The target is the bacterial ribonuclease VapC.

Its sequence is: MGILEAITGTRVYLDTNIFIYAVEGYAEFQALLNELFEAFDNGSLKAITSELTLAEVLVKPLIENNTEVCLIYENAIQNSQLLKVVPINRKILIESARLRTMINLRLPDAIHGATAILNGCETFLTNDKRLEALSGINVLILSNLLSS

The starting minibinder is: NPFLNPRERLKQEIRELIESPEVIRRFLEKLARQMAELYEAIKAEGGGGEAEIAEKFRKRSGSLRFLYRHFTEAFEQNARELAEKEREAQ

This is the structural model for those sequences.
């Protein structure tokens, strides 16, 4: 099944791993990501993420002292005509706390979920199966969309 | 540094901005190379005219084109910020 057929709505929330796969060029997801990012590029879909994503993508290159990759990710997780990066505000934090009373989520996952929900994302794209617990949003696991 | 005065802090920020545009430029060059290589690989497959080649390129280059446009905007924004901060540091 193609990724565009699985997407609900026009606003797609991207978690941290999606950016890593796109920036570093993971071959196994290349066809799916090309289809998805074409839709972002032509405007039929809108890409949304959180400033929290920046904190998550930086950990590995910081541990590795890879300054160049750090700078690439700082610029990847930045507002543009093609990408909305949502700040973490009090409304998002309060909603993330509410999600955690109903779903067994770690705080970072709840912040991603709250950000997506409060910003009108009908689809949440991730490769972390634990996020399937989110309710009220169509959670797509990228590896489940690979050709079978 | 907690002891840097505002002028020294601005100079430090300018140095960091100088390195960021160079990294972005190299990344854009890498993306452009990858797109050129993809285009040539599609041509080498044979079996179609320019329209078919262009359509295959469009379908296979989505993430590269997205990243190229996104990072082009980031490069222009960093260049603008650098120019403003250099004027402030005079």
């Amino acid at each position: 099944m193609g990724i565009l057929e699985a997407i609900t709505g026009t606003r797609v929330y991207l978690d941290t791993n999606i950016f890593i796969y796109a920036v570093e060029g993971y071959a196994e997801f290349q066809a799916l990501l090309n289809e998805l990012f074409e839709a972002f590029d032509n405007g039929s879909l809108k890409a949304i993420t959180s400033e929290l994503t920046l904190a998550e993508v930086l950990v590995k290159p910081l541990i590795e002292n890879n300054t160049e990759v750090c700078l690439i990710y700082e610029n990847a997780i930045q507002n543009s005509q093609l990408l909305k990066v949502v700040p973490i505000n009090r409304k998002i934090l309060i909603e993330s706390a509410r999600l955690r009373t109903m779903i067994n989520l770690r705080l970072p996952d709840a912040i991603h979920g709250a950000t997506a929900i409060l910003n009108g994302c009908e689809t949440f794209l991730t490769n972390d199966k634990r996020l399937e617990a989110l309710s009220g949003i169509n959670v797509l696991i990228l590896s489940n969309l690979l050709s079978s | 540094n907690p002891f840097l005065n505002p002028r020294e802090r601005l100079k430090q920020e300018i140095r960091e901005l100088i390195e960021s545009p160079e990294v972005i430029r190299r990344f854009l060059e890498k993306l452009a190379r990858q797109m050129a290589e993809l285009y040539e690989a599609i041509k080498a497959e044979g079996g179609g005219g320019e329209a078919e080649i262009a359509e295959k390129f469009r379908k296979r280059s989505g993430s590269l084109r997205f990243l190229y446009r996104h990072f082009t905007e980031a490069f222009e924004q960093n260049a603008r910020e650098l120019a403003e901060k250099e004027r402030e540091a005079q």

Every structure and every effect on binding described here is a computed prediction, not a laboratory measurement.

We begin with p.Arg60Thr + p.His70Arg, both in the binder's second helix. Arg60 hydrogen-bonds through its backbone to the target's Asn34. His70 rests against the target's Ala76, Ser80 and Leu83, with hydrogen bonds to Ser80 and to the backbone of Asn75 and Ala76. The pair is predicted to be strongly deleterious, and no reliable complex emerges. A long arginine may fit poorly where the compact ring sat, but we cannot separate that from the threonine's effect.

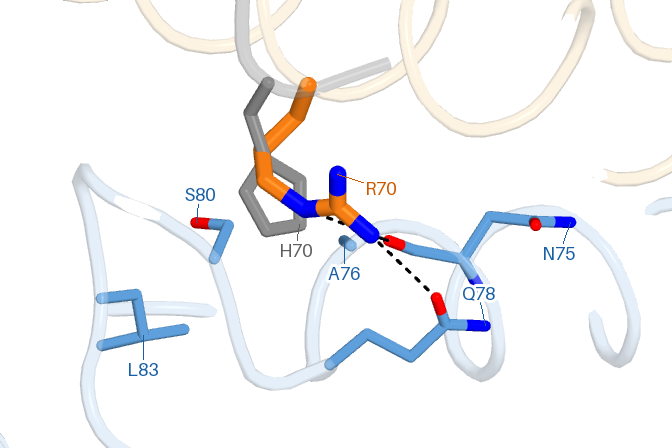
The p.His70Arg swap near the target's Asn75, Ala76, Ser80 and Leu83, with the old side chain gray, the new one orange and target residues blue. In every panel, a dashed line is a polar contact in that particular model; only those that persist from model to model count as bonds in the text.

Now take p.Val23Gly, in the first helix. The binder's Val23 lies against the target's Glu68, Leu71 and Ile72. The calculation heavily disfavors this swap. Glycine only grazes Leu71, and although the binder's His70 gains a hydrogen bond to the target's Gln78 backbone, Ser20 and Ala74 lose their hold on the target's Asn75. Removing the side chain probably uncovers a hydrophobic patch and loosens the helix.

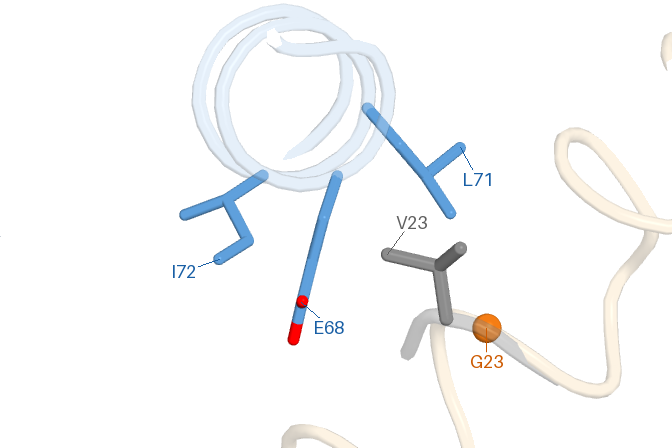
The p.Val23Gly swap beside the target's Glu68, Leu71 and Ile72.

With p.Phe66Leu we return to the second helix, where Phe66 nestles among the target's Phe37, Phe40 and Leu82. The predicted effect is sharply negative, with no dependable placement of the binder. Leucine is hydrophobic too, so shape may be the issue: a branched side chain cannot offer the target's phenylalanines the flat face of a ring.

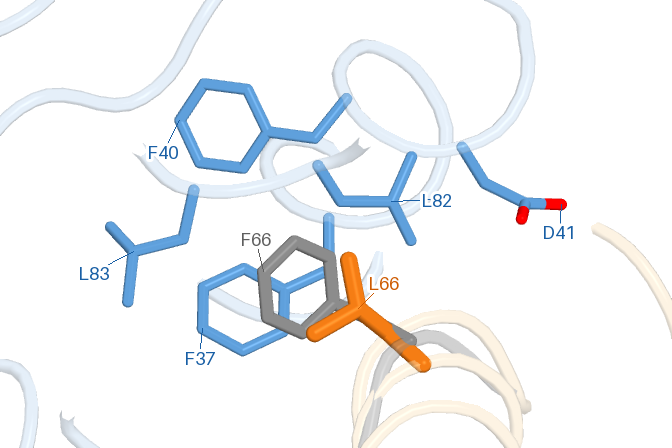
The p.Phe66Leu swap with the target's Phe37, Phe40 and Leu82.

The next design is p.Gly62Thr + p.Asn78Asp. The binder's Gly62 just brushes the target's Asn34, Phe37 and Glu38, while Asn78 hydrogen-bonds to the target's Asn75. This combination is strongly disfavored by the calculation, which cannot settle on a bound arrangement. Threonine may crowd a close approach, and aspartate gives up the amide's ability to donate a hydrogen bond. Either could be responsible.

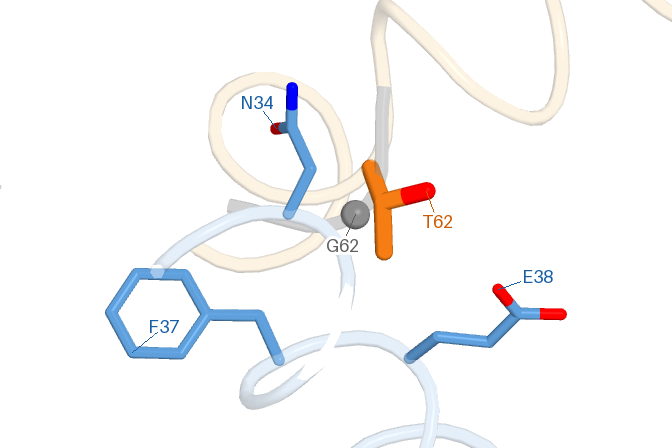
The p.Gly62Thr swap facing the target's Asn34, Phe37 and Glu38.

Consider p.His70Ser + p.Ala74Gly. We have seen the binder's His70 against the target's Asn75, Ala76, Ser80 and Leu83; Ala74, a helical turn along, leans on Asn75. The prediction is a large negative effect, again without a trustworthy complex. Both side chains shrink, plausibly leaving a gap, and glycine tends to destabilize helices. We cannot apportion the blame.

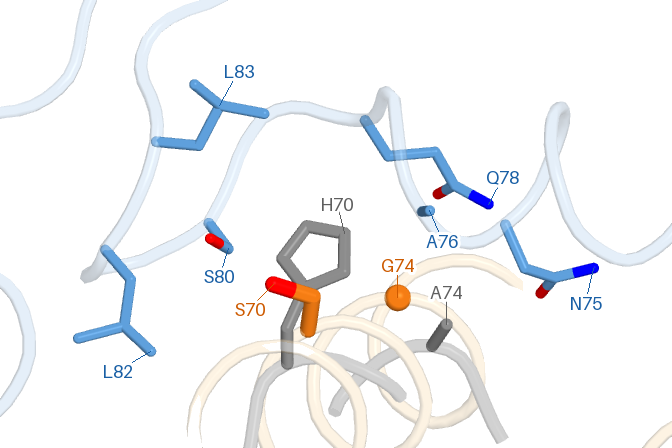
The p.His70Ser + p.Ala74Gly swaps near the target's Asn75, Ala76, Ser80 and Leu83.

What about p.Arg69Asn? The binder's Arg69 forms a salt bridge with the target's Asp41, hydrogen-bonds to its backbone, and lies along both Asp41 and Leu82. The swap is predicted to be neutral, so the starting sequence remains the best design so far. Asparagine makes just a hydrogen bond to Asp41. Apparently a modest polar contact is enough here, and the salt bridge is dispensable.

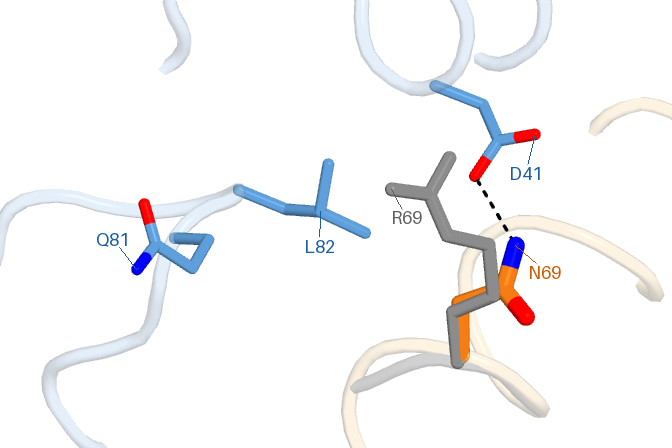
The p.Arg69Asn swap beside the target's Asp41, Gln81 and Leu82.

In p.Gly62Asn + p.Arg69Met, we revisit the glycine that skims the target's Asn34, Phe37 and Glu38, and the arginine paired with its Asp41. The calculation comes down hard against this design and finds no convincing complex. Both designs that enlarge Gly62 have now fared badly, which suggests a lack of room. Still, neither isolates that swap, and methionine also leaves Asp41 without a polar partner at position 69.

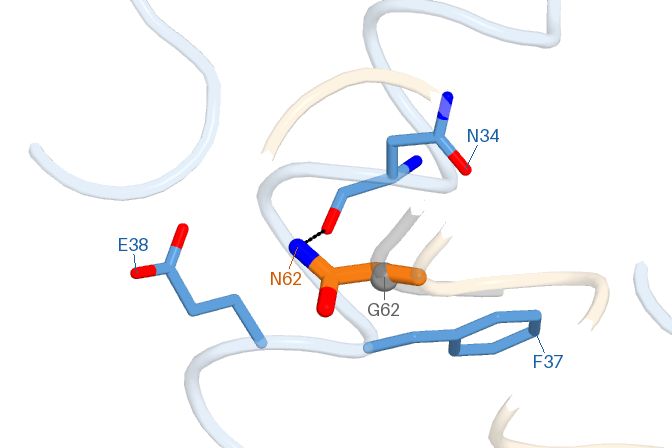
The p.Gly62Asn swap facing the target's Asn34, Phe37 and Glu38.

Next, p.Ala74Pro replaces the binder alanine that sits against the target's Asn75. It is predicted to be deleterious. Proline makes only glancing contact with the target's Gln78, and the binder's Asn78 loses its hydrogen bond to Asn75. Lacking a backbone amide hydrogen, proline probably distorts this stretch of helix.

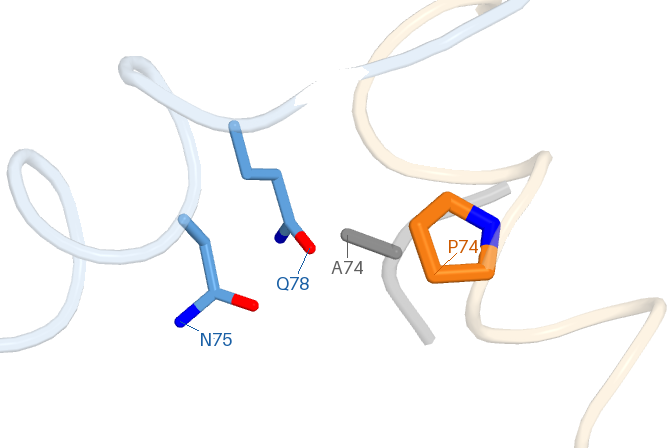
The p.Ala74Pro swap near the target's Asn75 and Gln78.

Let us try p.Phe66Tyr, at the binder's ring among the target's Phe37, Phe40 and Leu82. The predicted effect is neutral, and we keep phenylalanine. Tyrosine preserves that packing and adds a hydrogen bond to the Leu82 backbone. Set beside leucine, this suggests that the ring is what counts, with the hydroxyl adding little.

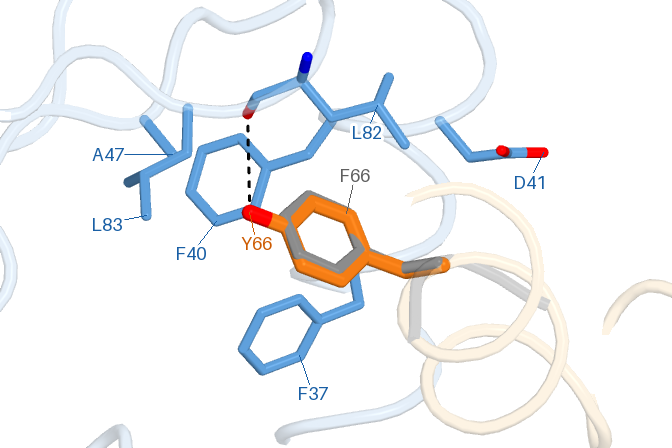
The p.Phe66Tyr swap with the target's Phe37, Phe40 and Leu82.

Then comes p.Ser61Thr, at a binder serine only lightly in touch with the target's Asn34. The calculation is indifferent, and serine stays. Threonine's contact with Asn34 is just as faint, so the extra methyl group seems to have little to engage.

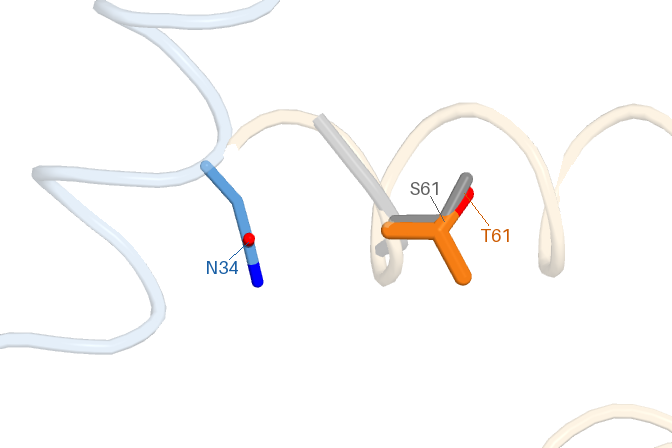
The p.Ser61Thr swap next to the target's Asn34.

We turn to p.Ser63Arg + p.Ala79Glu. The binder's Ser63 hydrogen-bonds to the target's Asn34 through both backbone and side chain, and touches Phe37. Ala79 has no consistent contact with the target. The pair is predicted to be beneficial and becomes the best design so far, on which we now build. Arg63 keeps the backbone bond to Asn34 and gives up serine's other contacts, reaching instead to the target's Ala22, where it packs and hydrogen-bonds to the backbone. That longer reach is a plausible explanation, but Glu79, though it makes no steady contact, may contribute too.

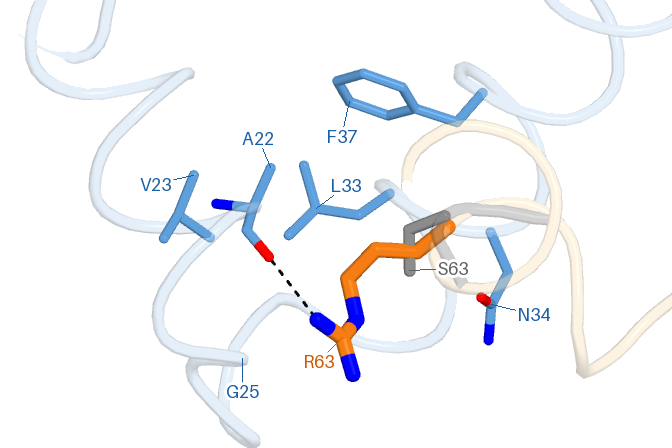
The p.Ser63Arg swap with the target's Ala22, Asn34 and Phe37.

On this background we make p.Pro21Leu, in the first helix, where Pro21 has no lasting contact with the target. The calculation favors it, and we carry it forward in the best design so far. Leucine also stays clear of the target, although the binder's Gln77 gains a hydrogen bond to the target's Asn79 backbone. Direct contacts do not explain the gain; perhaps leucine lets the first helix settle differently.

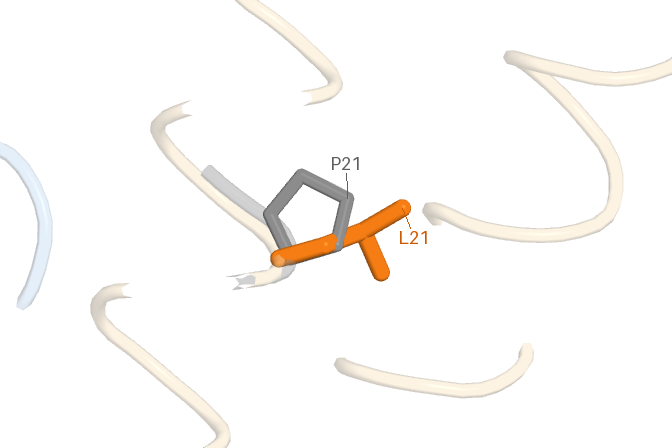
The p.Pro21Leu swap, with no target residue close enough to be drawn.

Now we have p.Phe27Tyr + p.Phe71Tyr, one swap in each helix. Both binder rings press on the target's Ile72, and Phe71 also covers Asn75 and Ala76. The design is predicted to be neutral and is not retained. The packing survives, while Tyr27 hydrogen-bonds to the backbone of the target's Val23, and Tyr71 to that of Ile72. These bonds may merely repay the cost of taking the hydroxyls out of water.

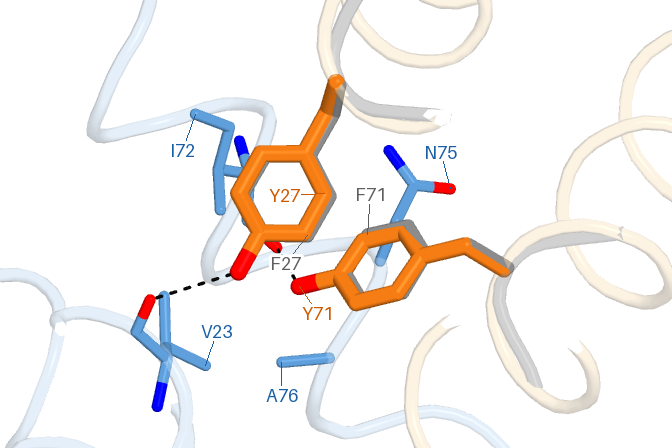
The p.Phe27Tyr + p.Phe71Tyr swaps with the target's Val23, Ile72, Asn75 and Ala76.

In p.Arg60Val + p.Arg63Lys, both binder arginines have backbone hydrogen bonds to the target's Asn34, and Arg63 also reaches Ala22. The predicted effect is strongly negative, and no credible complex is found. Lysine keeps the charge but lacks arginine's flat hydrogen-bonding group. Valine, like the earlier threonine at position 60, branches close to the backbone and might disturb its fit against Asn34. Neither swap is tested alone.

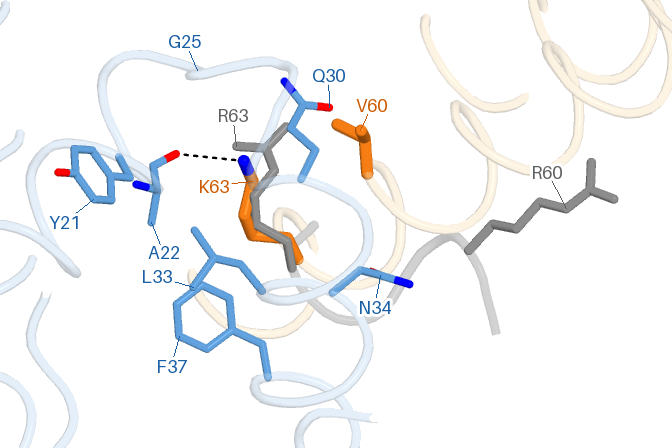
The p.Arg60Val + p.Arg63Lys swaps near the target's Ala22, Asn34 and Phe37.

Here is p.Glu19Leu + p.Lys59Arg. In the best design so far, the binder's Glu19 rests on the target's Leu71, and Lys59 hardly reaches Asn34. The calculation shows no real preference, so we leave both as they are. Leucine still rests on Leu71, and arginine remains marginal to Asn34. These look like tolerant positions at the rim of the interface.

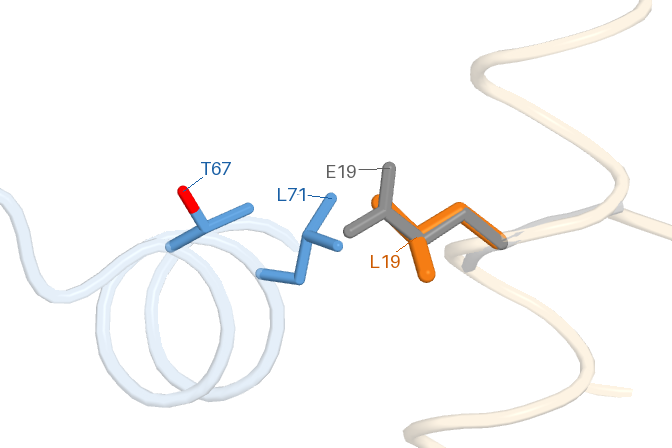
The p.Glu19Leu swap beside the target's Thr67 and Leu71.

With p.Leu67Met we change the binder leucine that lies against the target's Val23. The predicted effect is negligible, and leucine stays. Methionine keeps that contact and extends to the target's Ala22. Either hydrophobic side chain seems able to cover this small nonpolar patch.

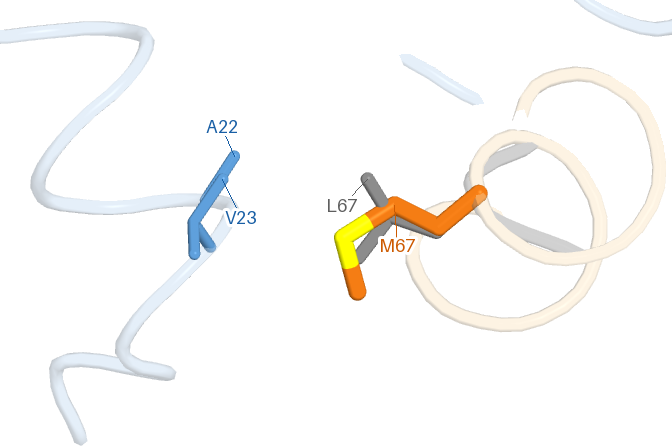
The p.Leu67Met swap with the target's Ala22 and Val23.

At the same leucine, still against the target's Val23, we try p.Leu67Pro. This is disfavored by the calculation. Proline loses Val23 and scarcely meets the target's Phe37. Meanwhile, the binder's Arg63 leaves Ala22 and lies against the target's Gln30, Leu33 and Asn34. The likely cost is lost packing together with a distorted helix.

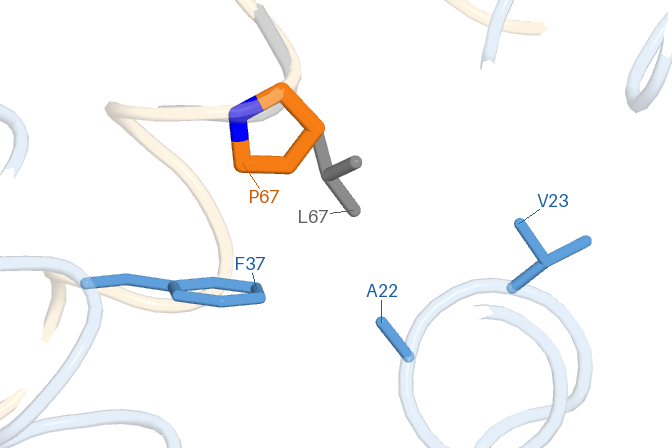
The p.Leu67Pro swap near the target's Ala22, Val23 and Phe37.

Now consider p.Phe66His, again at the binder's ring among the target's Phe37, Phe40 and Leu82. It is predicted to be neutral and is not carried forward. Histidine keeps those neighbors, and also packs against and hydrogen-bonds to the target's Asp41. Nearby, the binder's Gly62 gains a backbone hydrogen bond to Asn34, and Arg63 touches Phe37. In exchange, the binder's Arg65 loses its salt bridge to Asp41, Arg58 its packing on Glu38, and Leu67 its contact with the target's Val23. Even a polar ring is tolerated where leucine is not, which again points to shape.

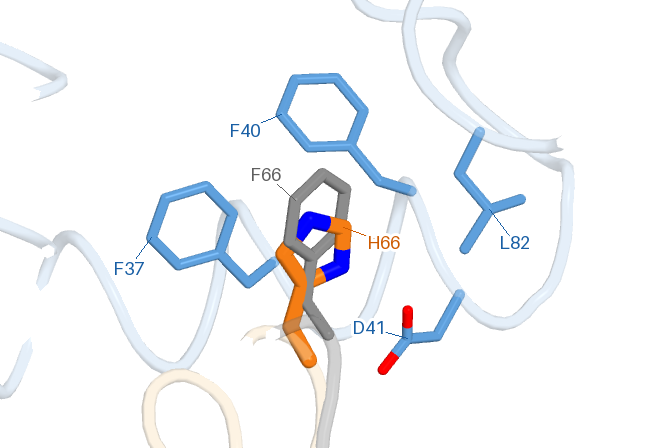
The p.Phe66His swap with the target's Phe37, Phe40, Asp41 and Leu82.

The best design overall is therefore p.Pro21Leu + p.Ser63Arg + p.Ala79Glu. The calculation favors it over the start by a wide margin and models its interface with confidence.

Its sequence is: NPFLNPRERLKQEIRELIESLEVIRRFLEKLARQMAELYEAIKAEGGGGEAEIAEKFRKRSGRLRFLYRHFTEAFEQNERELAEKEREAQ

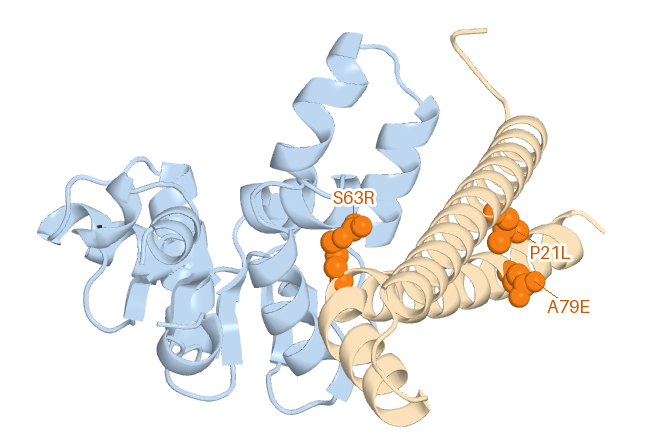
The whole final complex, with the target pale blue, the binder pale orange and the side chains that differ from the start as orange spheres.

So what does this target want? The predictions favor an aromatic ring at binder position 66, against the target's Phe37, Phe40 and Leu82; phenylalanine, tyrosine and histidine all serve. They favor keeping the binder's Val23 on the target's Glu68, Leu71 and Ile72, and leucine or methionine at 67 against the target's Val23. Rings at binder positions 27 and 71 cover Ile72, with or without hydroxyls.

Around this core, the predictions favor Arg63 reaching the target's Ala22, a gain seen only together with Glu79, and leucine over proline at 21, away from the target. The binder's His70, Gly62 and Arg60 are best left alone, although the evidence for each comes from paired swaps. Its Arg58 and Arg65 pair with the target's acidic Glu38 and Asp41 but are never varied, while position 69 manages with arginine or asparagine. Positions 19, 59 and 61 accept the swaps tried.

The calculations argue against trading the ring at 66 for leucine, stripping position 23 to glycine, or putting proline at 67 or 74 in the second helix. Extra hydrogen bonds from rings that already pack well bring no predicted gain, so the priority is to preserve the packing and the helix that presents it.